User: I have a nanobody designed against an AMP-dependent synthetase/ligase domain-containing protein from Pentapetalae, possibly just one domain of it.

Target: MILSGENVEPSVIEEAAMRSSLIQQIVVIGQDQRRLGAIIVPNREEVSLEAKKLMSSSSSIQETEAVKKILREELRKWTWDCSFQVNGPVLVVEEAFTVDNGLMTPTMKVKRDQVSSLYRHQIEELYK

Starting nanobody: QVQLVESGGGLVQAGGSLRLSCAASGRTIGDFDVGWFRQAPGKERDIVAAILAGSGSTYYADSVKGRFTISRDNAKNTVYLQMNSLKPEDTAVYYCNANLNDEYTSVKNTSWGQGTQVTVSS

Structure prediction before any mutation:
Amino acid sequence: MILSGENVEPSVIEEAAMRSSLIQQIVVIGQDQRRLGAIIVPNREEVSLEAKKLMSSSSSIQETEAVKKILREELRKWTWDCSFQVNGPVLVVEEAFTVDNGLMTPTMKVKRDQVSSLYRHQIEELYK
Amino acid sequence: QVQLVESGGGLVQAGGSLRLSCAASGRTIGDFDVGWFRQAPGKERDIVAAILAGSGSTYYADSVKGRFTISRDNAKNTVYLQMNSLKPEDTAVYYCNANLNDEYTSVKNTSWGQGTQVTVSS
Repeated sequence: MILSGENVEPSVIEEAAMRSSLIQQIVVIGQDQRRLGAIIVPNREEVSLEAKKLMSSSSSIQETEAVKKILREELRKWTWDCSFQVNGPVLVVEEAFTVDNGLMTPTMKVKRDQVSSLYRHQIEELYK
Repeated sequence: QVQLVESGGGLVQAGGSLRLSCAASGRTIGDFDVGWFRQAPGKERDIVAAILAGSGSTYYADSVKGRFTISRDNAKNTVYLQMNSLKPEDTAVYYCNANLNDEYTSVKNTSWGQGTQVTVSS
């Protein structure tokens, strides 16, 4: 993956981020962009508990906003030792990547290009 | 560039308290995500606590929740780690780290302090 002329290995970042108990699956995005983004399938139960705490301390925040804030902060925490940070757009998706829906190989590897293609228009809107 | 100097480490009895300081120079510390990390002999460096730029949102590792408090004093350009109810397993070199939250690039701009030793005896 190329980011502003830098060669980025997305799997290093993805592996670090998946140490979080809040992240079920992640795909790093940002080919030819200035900033790395991510598509995240959250661990819904864990994220919902954290979102409830945040919503209790801020009466105006919606759950969708709380989930994004939590996941951005999880990325900042878990990728601290990586050479790159994920500080661009985050797209939260609820449907897991599976073999049955064509987004994962039978060897349990997420198909990056297929996931990126599926969400291409949403990603383009976020990078505007 | 930001320069970071840790202080406040030392030898303390179990159950005691210490306050670590991470003094910044060259840049305003509030512009950075600032974390305290620790490394015990033979172990990898682990995050202990962090305070995020702007919002001041805090994070704590499960092993220190309720015992440690991270805070920031922008007037003194310093981040603190208040460590209470210290245990022998808290023995480590403690490092301060600052990440610039740059909206224009994902290439990290990070700074590490030299570390301060904390030793907790039983």

How does it sit?

Model: All structures and binding effects here, however plausible, are computed rather than measured. Numbering runs sequentially along each chain, without an antibody scheme.

The binder's F37, I47, A50, N97 and N99 surround target W80. Along the adjoining target helix, binder D33 forms a salt bridge with R76, L52 rests against E73 and R76, and Y59 hydrogen-bonds to K77. CDR3 follows the target's loops, with binder S106 and K108 making backbone hydrogen bonds to Q85 and S83. This design is our initial reference.

User: Classify the predicted effect of L52→M with N99→K on binding: increased, decreased or unchanged?

Model: Decreased. The candidate has no reliable pose, so its new contacts are unknown. Methionine makes the CDR2 side chain against target E73 and R76 more flexible, while lysine puts a charge in CDR3 beside target W80. Either could be responsible.

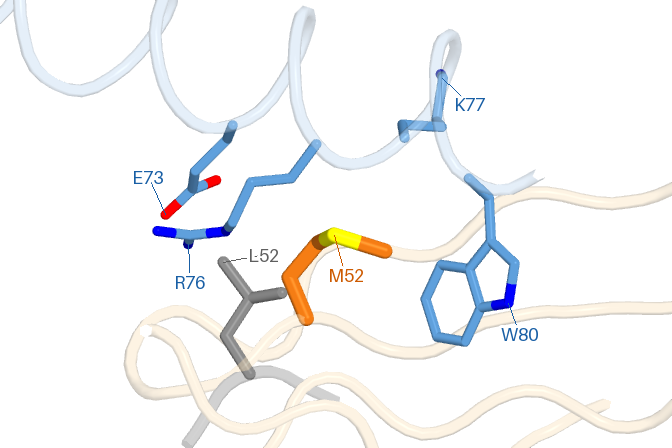
L52→M near target E73, R76, K77 and W80, with the old side chain gray, the new one orange and target residues blue. These views use one predicted model apiece and draw its polar contacts as dashes; the text counts only contacts that most of the models share.

User: Before I order N99→L with T105→E, are they predicted to hurt binding?

Model: Yes, badly, and the placement becomes uncertain. Leucine seems a reasonable neighbor for target W80. Binder T105 bonds to target N87 through its backbone, which glutamate might disturb by favoring another CDR3 shape, but the two effects cannot be separated.

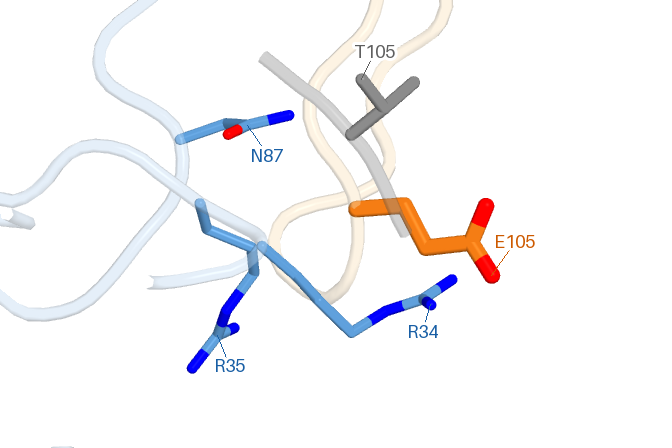
T105→E near target R34, R35 and N87.

User: Is D33→K with A50→P expected to enhance or reduce affinity?

Model: It is expected to reduce it sharply, leaving no dependable pose. Lysine in CDR1 replaces the salt-bridge partner of target R76 with a like charge. Proline constrains the CDR2 backbone where alanine meets target W80. Both are plausible culprits.

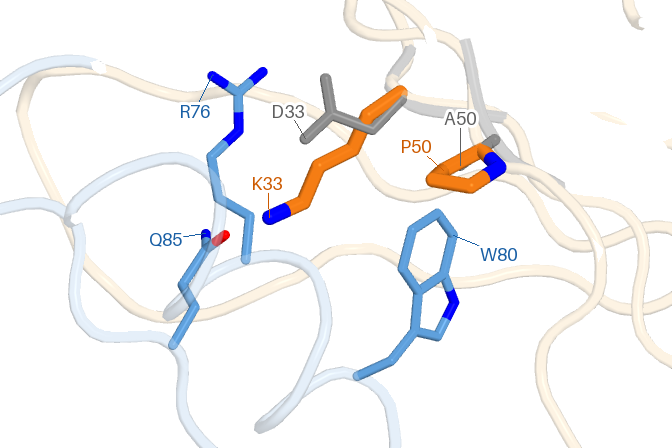
D33→K and A50→P laid onto the earlier design's pose, near target R76, W80 and Q85.

User: How would you classify predicted binding after S57→T with T105→G?

Model: Greatly decreased, with the pose unresolved. Binder S57 in CDR2 only grazes target K69 and E73, and threonine adds a methyl group there. Glycine may loosen the CDR3 backbone that bonds to target N87. Both candidates altering T105 fare poorly, though neither isolates it.

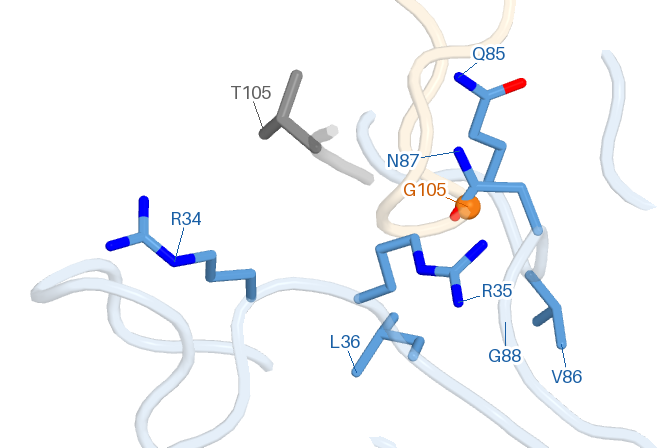
T105→G laid onto the earlier design's pose, near target R34, R35, L36, Q85 and N87.

User: Would S106→T hurt predicted binding?

Model: No, it is essentially neutral. Threonine keeps the backbone pairing with target Q85 but gives up serine's other hydrogen bonds to L36, Q85 and N87, touching target L3 instead. Elsewhere, binder Y59, N101 and D102 gain contacts while N99 loses target W80, so the shifts may cancel. The reference keeps serine.

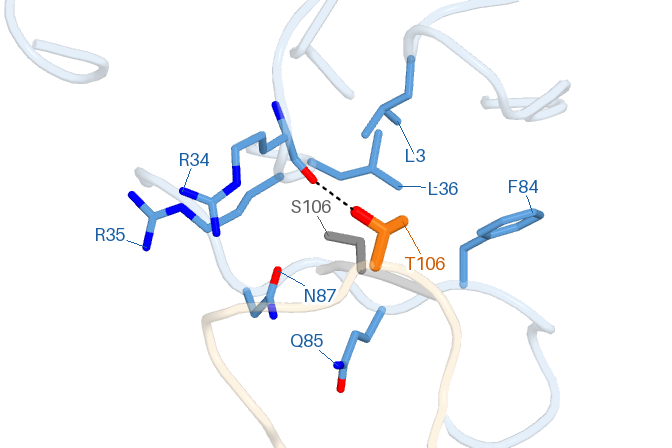
S106→T near target L3, L36, Q85 and N87.

User: Is N101→D expected to raise or lower affinity?

Model: Neither, so it is not kept. This CDR3 asparagine just brushes target R76, and aspartate hydrogen-bonds to target N87 rather than pairing with the arginine. Binder N99 trades target W80 for Q85, and binder Y59 and S106 add contacts, without an overall gain.

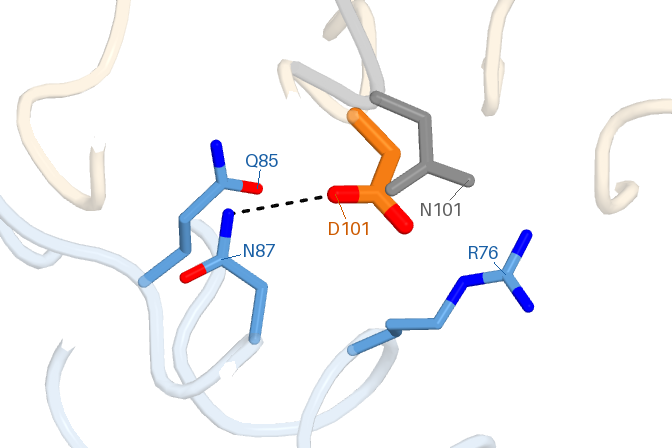
N101→D near target R76, Q85 and N87.

User: Classify the modelled effect of A53→L with S106→G.

Model: Binding is predicted to fall steeply, and no trustworthy pose emerges. Leucine adds bulk in CDR2 where alanine hardly reaches target R76. Glycine removes the CDR3 hydroxyl near target L36, Q85 and N87 and frees the backbone. Since threonine is tolerated despite losing hydrogen bonds, flexibility or crowding seems the likelier cause.

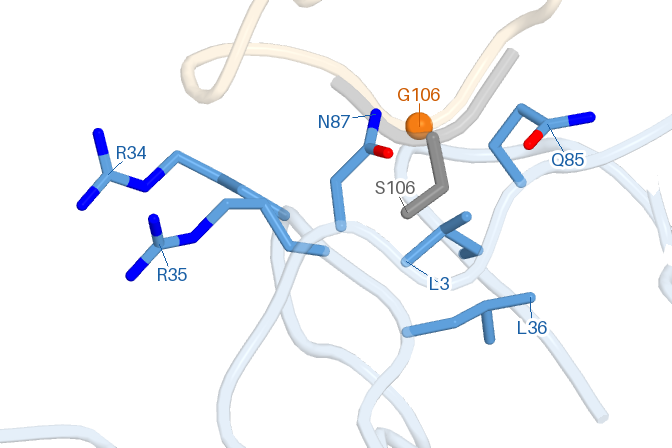
S106→G near target L3, L36, Q85 and N87.

User: Before D33→Y goes on my order sheet, is it predicted to do harm?

Model: Yes, a great deal. Tyrosine cannot make aspartate's salt bridge with target R76, and the candidate lacks a credible pose. This single change suggests that the position needs its negative charge, its small size, or both.

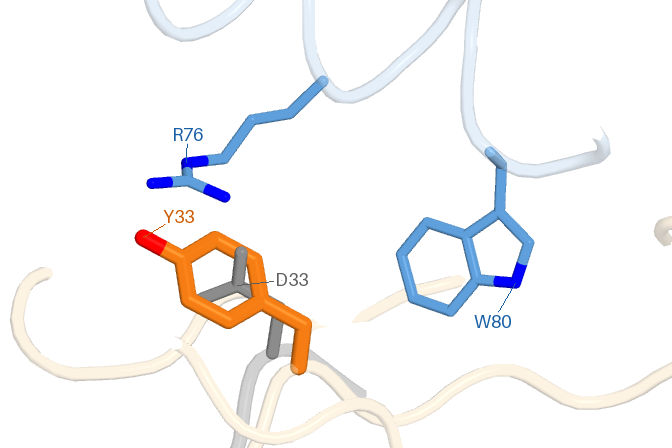
D33→Y near target R76 and W80.

User: Should I expect N101→V to enhance or reduce affinity?

Model: It is expected to enhance it, and this candidate becomes the reference. Valine, like asparagine, only skims target R76, so the contacts do not explain the gain. Its branched, nonpolar side chain might steady CDR3.

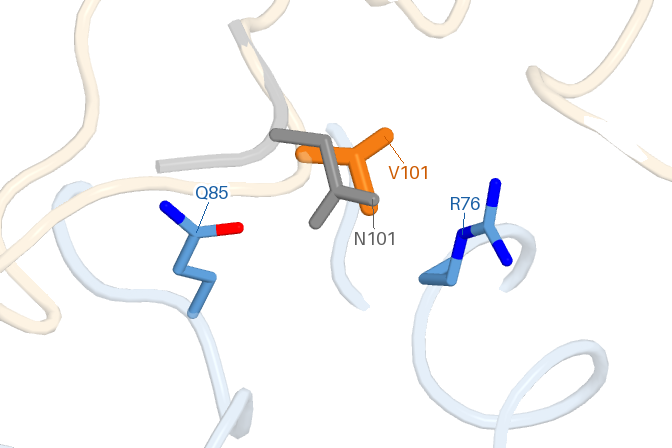
N101→V near target R76 and Q85.

User: With V101 in place, is predicted binding increased, decreased or unchanged by Y104→G?

Model: About unchanged. The CDR3 tyrosine lies against target R34 and bonds to it through the backbone. Glycine sits only loosely near R34 and R35, and binder E103 loses its backbone bond to R35. The ring appears dispensable, but the reference stays.

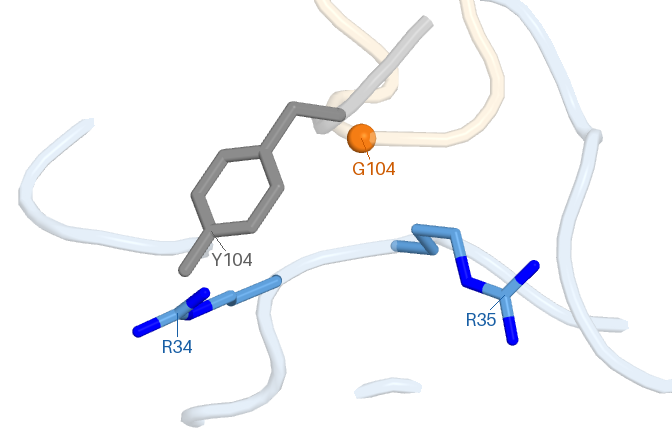
Y104→G near target R34 and R35.

User: Do S55→H and Y104→R together hurt predicted binding?

Model: No, they are roughly neutral and are not adopted. Histidine in CDR2 loses serine's hydrogen bond to target E73 and only grazes K69. Arginine gives up tyrosine's hold on target R34, staying at the fringe of that positively charged loop. Binder T105 gains a backbone bond to target Q85, perhaps compensating.

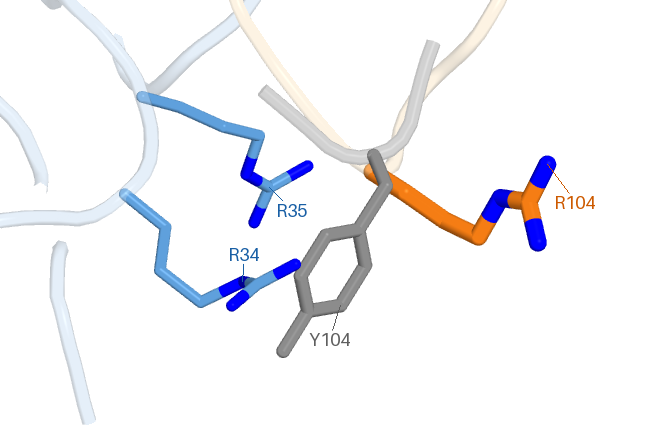
Y104→R near target R34 and R35.

User: Is L52→F expected to be affinity-enhancing or affinity-reducing?

Model: Neither. Leucine contacts target E73, R76 and K77 in this reference. The larger ring keeps R76 and K77 and exchanges E73 for W80, apparently an even trade. Leucine stays.

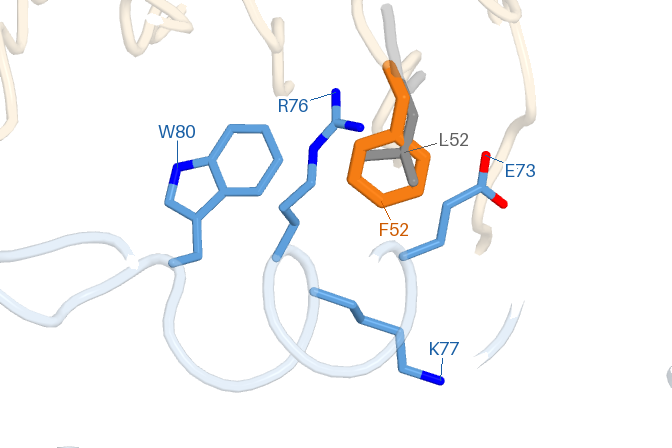
L52→F near target E73, R76, K77 and W80.

User: Classify the predicted effect of S55→R on binding.

Model: Increased. Serine's hydrogen bond to target E73 becomes a salt bridge, and arginine's long side chain reaches target L54 and K69. These gains seem to outweigh having K69's positive charge nearby. The reference now carries R55 and V101.

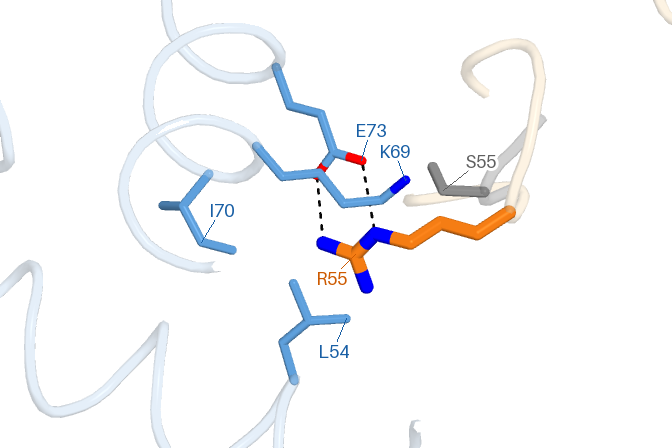
S55→R near target L54, K69, I70 and E73.

User: If I order L52→F on that background, is binding predicted to suffer?

Model: Yes, it is, so leucine remains. Phenylalanine leaves target E73 for R76 and K77. Binder D33 and N99 gain contacts with target R76 and W80, but not to any net benefit. Leucine's place against E73 may matter more now that binder R55 pairs with that glutamate.

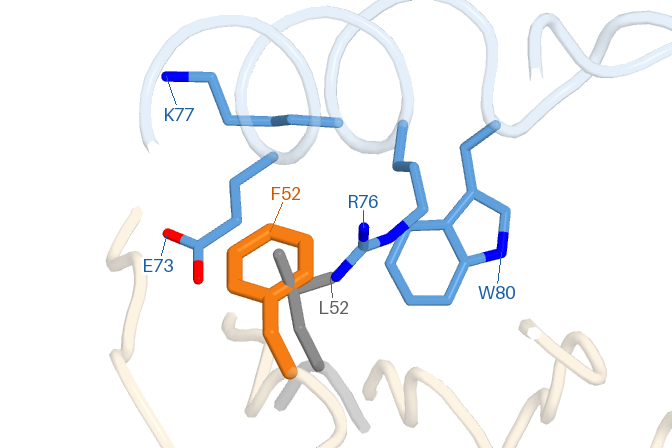
L52→F near target E73, R76, K77 and W80.

User: Is N99→I with Y104→G expected to strengthen or weaken binding?

Model: It is expected to strengthen it, and both changes join the reference. Asparagine has only marginal contact with target W80 here, whereas isoleucine settles against the ring. Glycine sheds tyrosine's side-chain contacts with target R34 and a backbone bond to R35, but bonds to R34 through its own backbone.

The earlier neutral result for Y104→G points toward isoleucine, though that comes from a different reference. Nor is greasiness a guarantee, since the candidate with L99 and E105 fares badly.

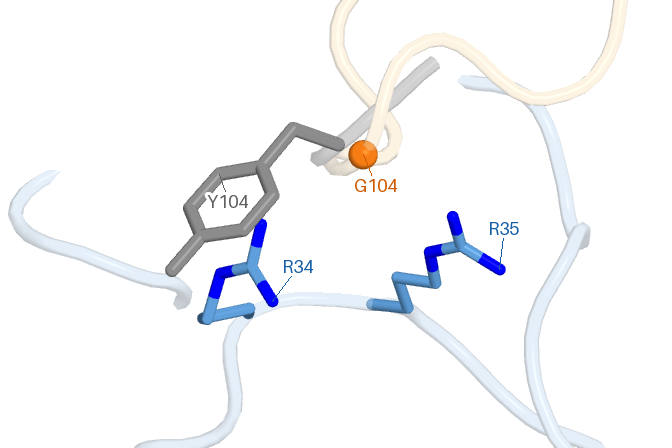
Y104→G near target R34 and R35.

User: With I99 and G104 included, how do you classify predicted binding for L52→F?

Model: Greatly decreased. The ring again abandons target E73, lying against R76, K77 and W80, and binder R55 loses its contacts with target L54 and K69. The extra bulk may displace CDR2, a cost that would be smaller with serine at 55. The reference keeps L52.

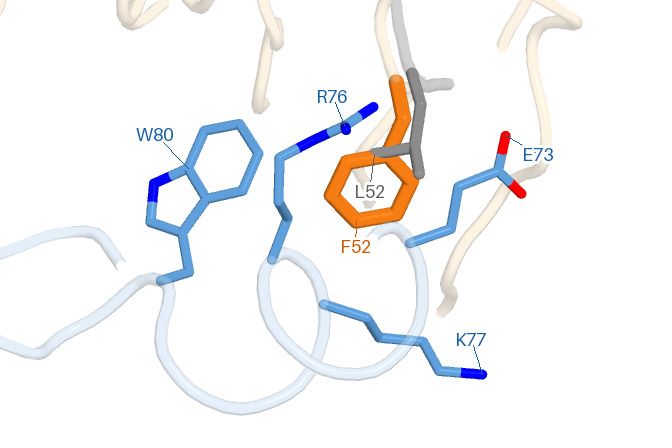
L52→F near target E73, R76, K77 and W80.

User: Would reverting with R55→S hurt predicted binding?

Model: Yes, severely. Serine still hydrogen-bonds to target E73, but the salt bridge and the reach to L54 and K69 disappear. Binder I47 regains contact with target W80, evidently too little to compensate. Arginine stays.

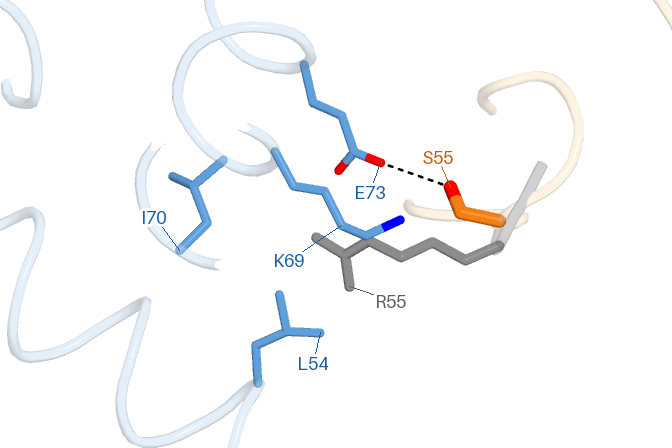
R55→S near target L54, K69, I70 and E73.

User: Which design is best overall?

Model: The reference carrying S55→R, N99→I, N101→V and Y104→G. It is predicted to bind far better than the start, and its interface is modelled with confidence.

Final nanobody: QVQLVESGGGLVQAGGSLRLSCAASGRTIGDFDVGWFRQAPGKERDIVAAILAGRGSTYYADSVKGRFTISRDNAKNTVYLQMNSLKPEDTAVYYCNAILVDEGTSVKNTSWGQGTQVTVSS

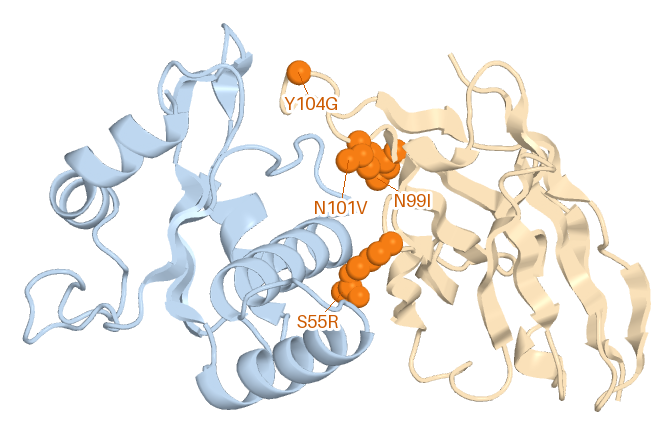
The whole final complex, with the target pale blue, the binder pale orange and side chains that differ from the start as orange spheres.

User: What does this target want from a binder?

Model: The predictions favor a largely nonpolar cradle for target W80, built from binder F37, A50 and I99, with N97 supplying a hydrogen bond. Along the target helix they favor complementary charges: aspartate at binder 33 for R76, and a long arginine at 55 for E73. Leucine suits binder 52, and valine does better than asparagine or aspartate at 101.

Against the target's loops, they favor preserving CDR3's backbone bonds, from binder T105 to N87, S106 to Q85 and K108 to S83, with V107 against target F84. Binder 106 accepts serine or threonine, and 104 needs no side chain.

They argue against tyrosine at 33, serine at 55, and phenylalanine at 52 once R55 is present. Lysine at 33 or 99, proline at 50, glutamate at 105 and glycine at 105 or 106 also warrant caution, though each appears only alongside another change.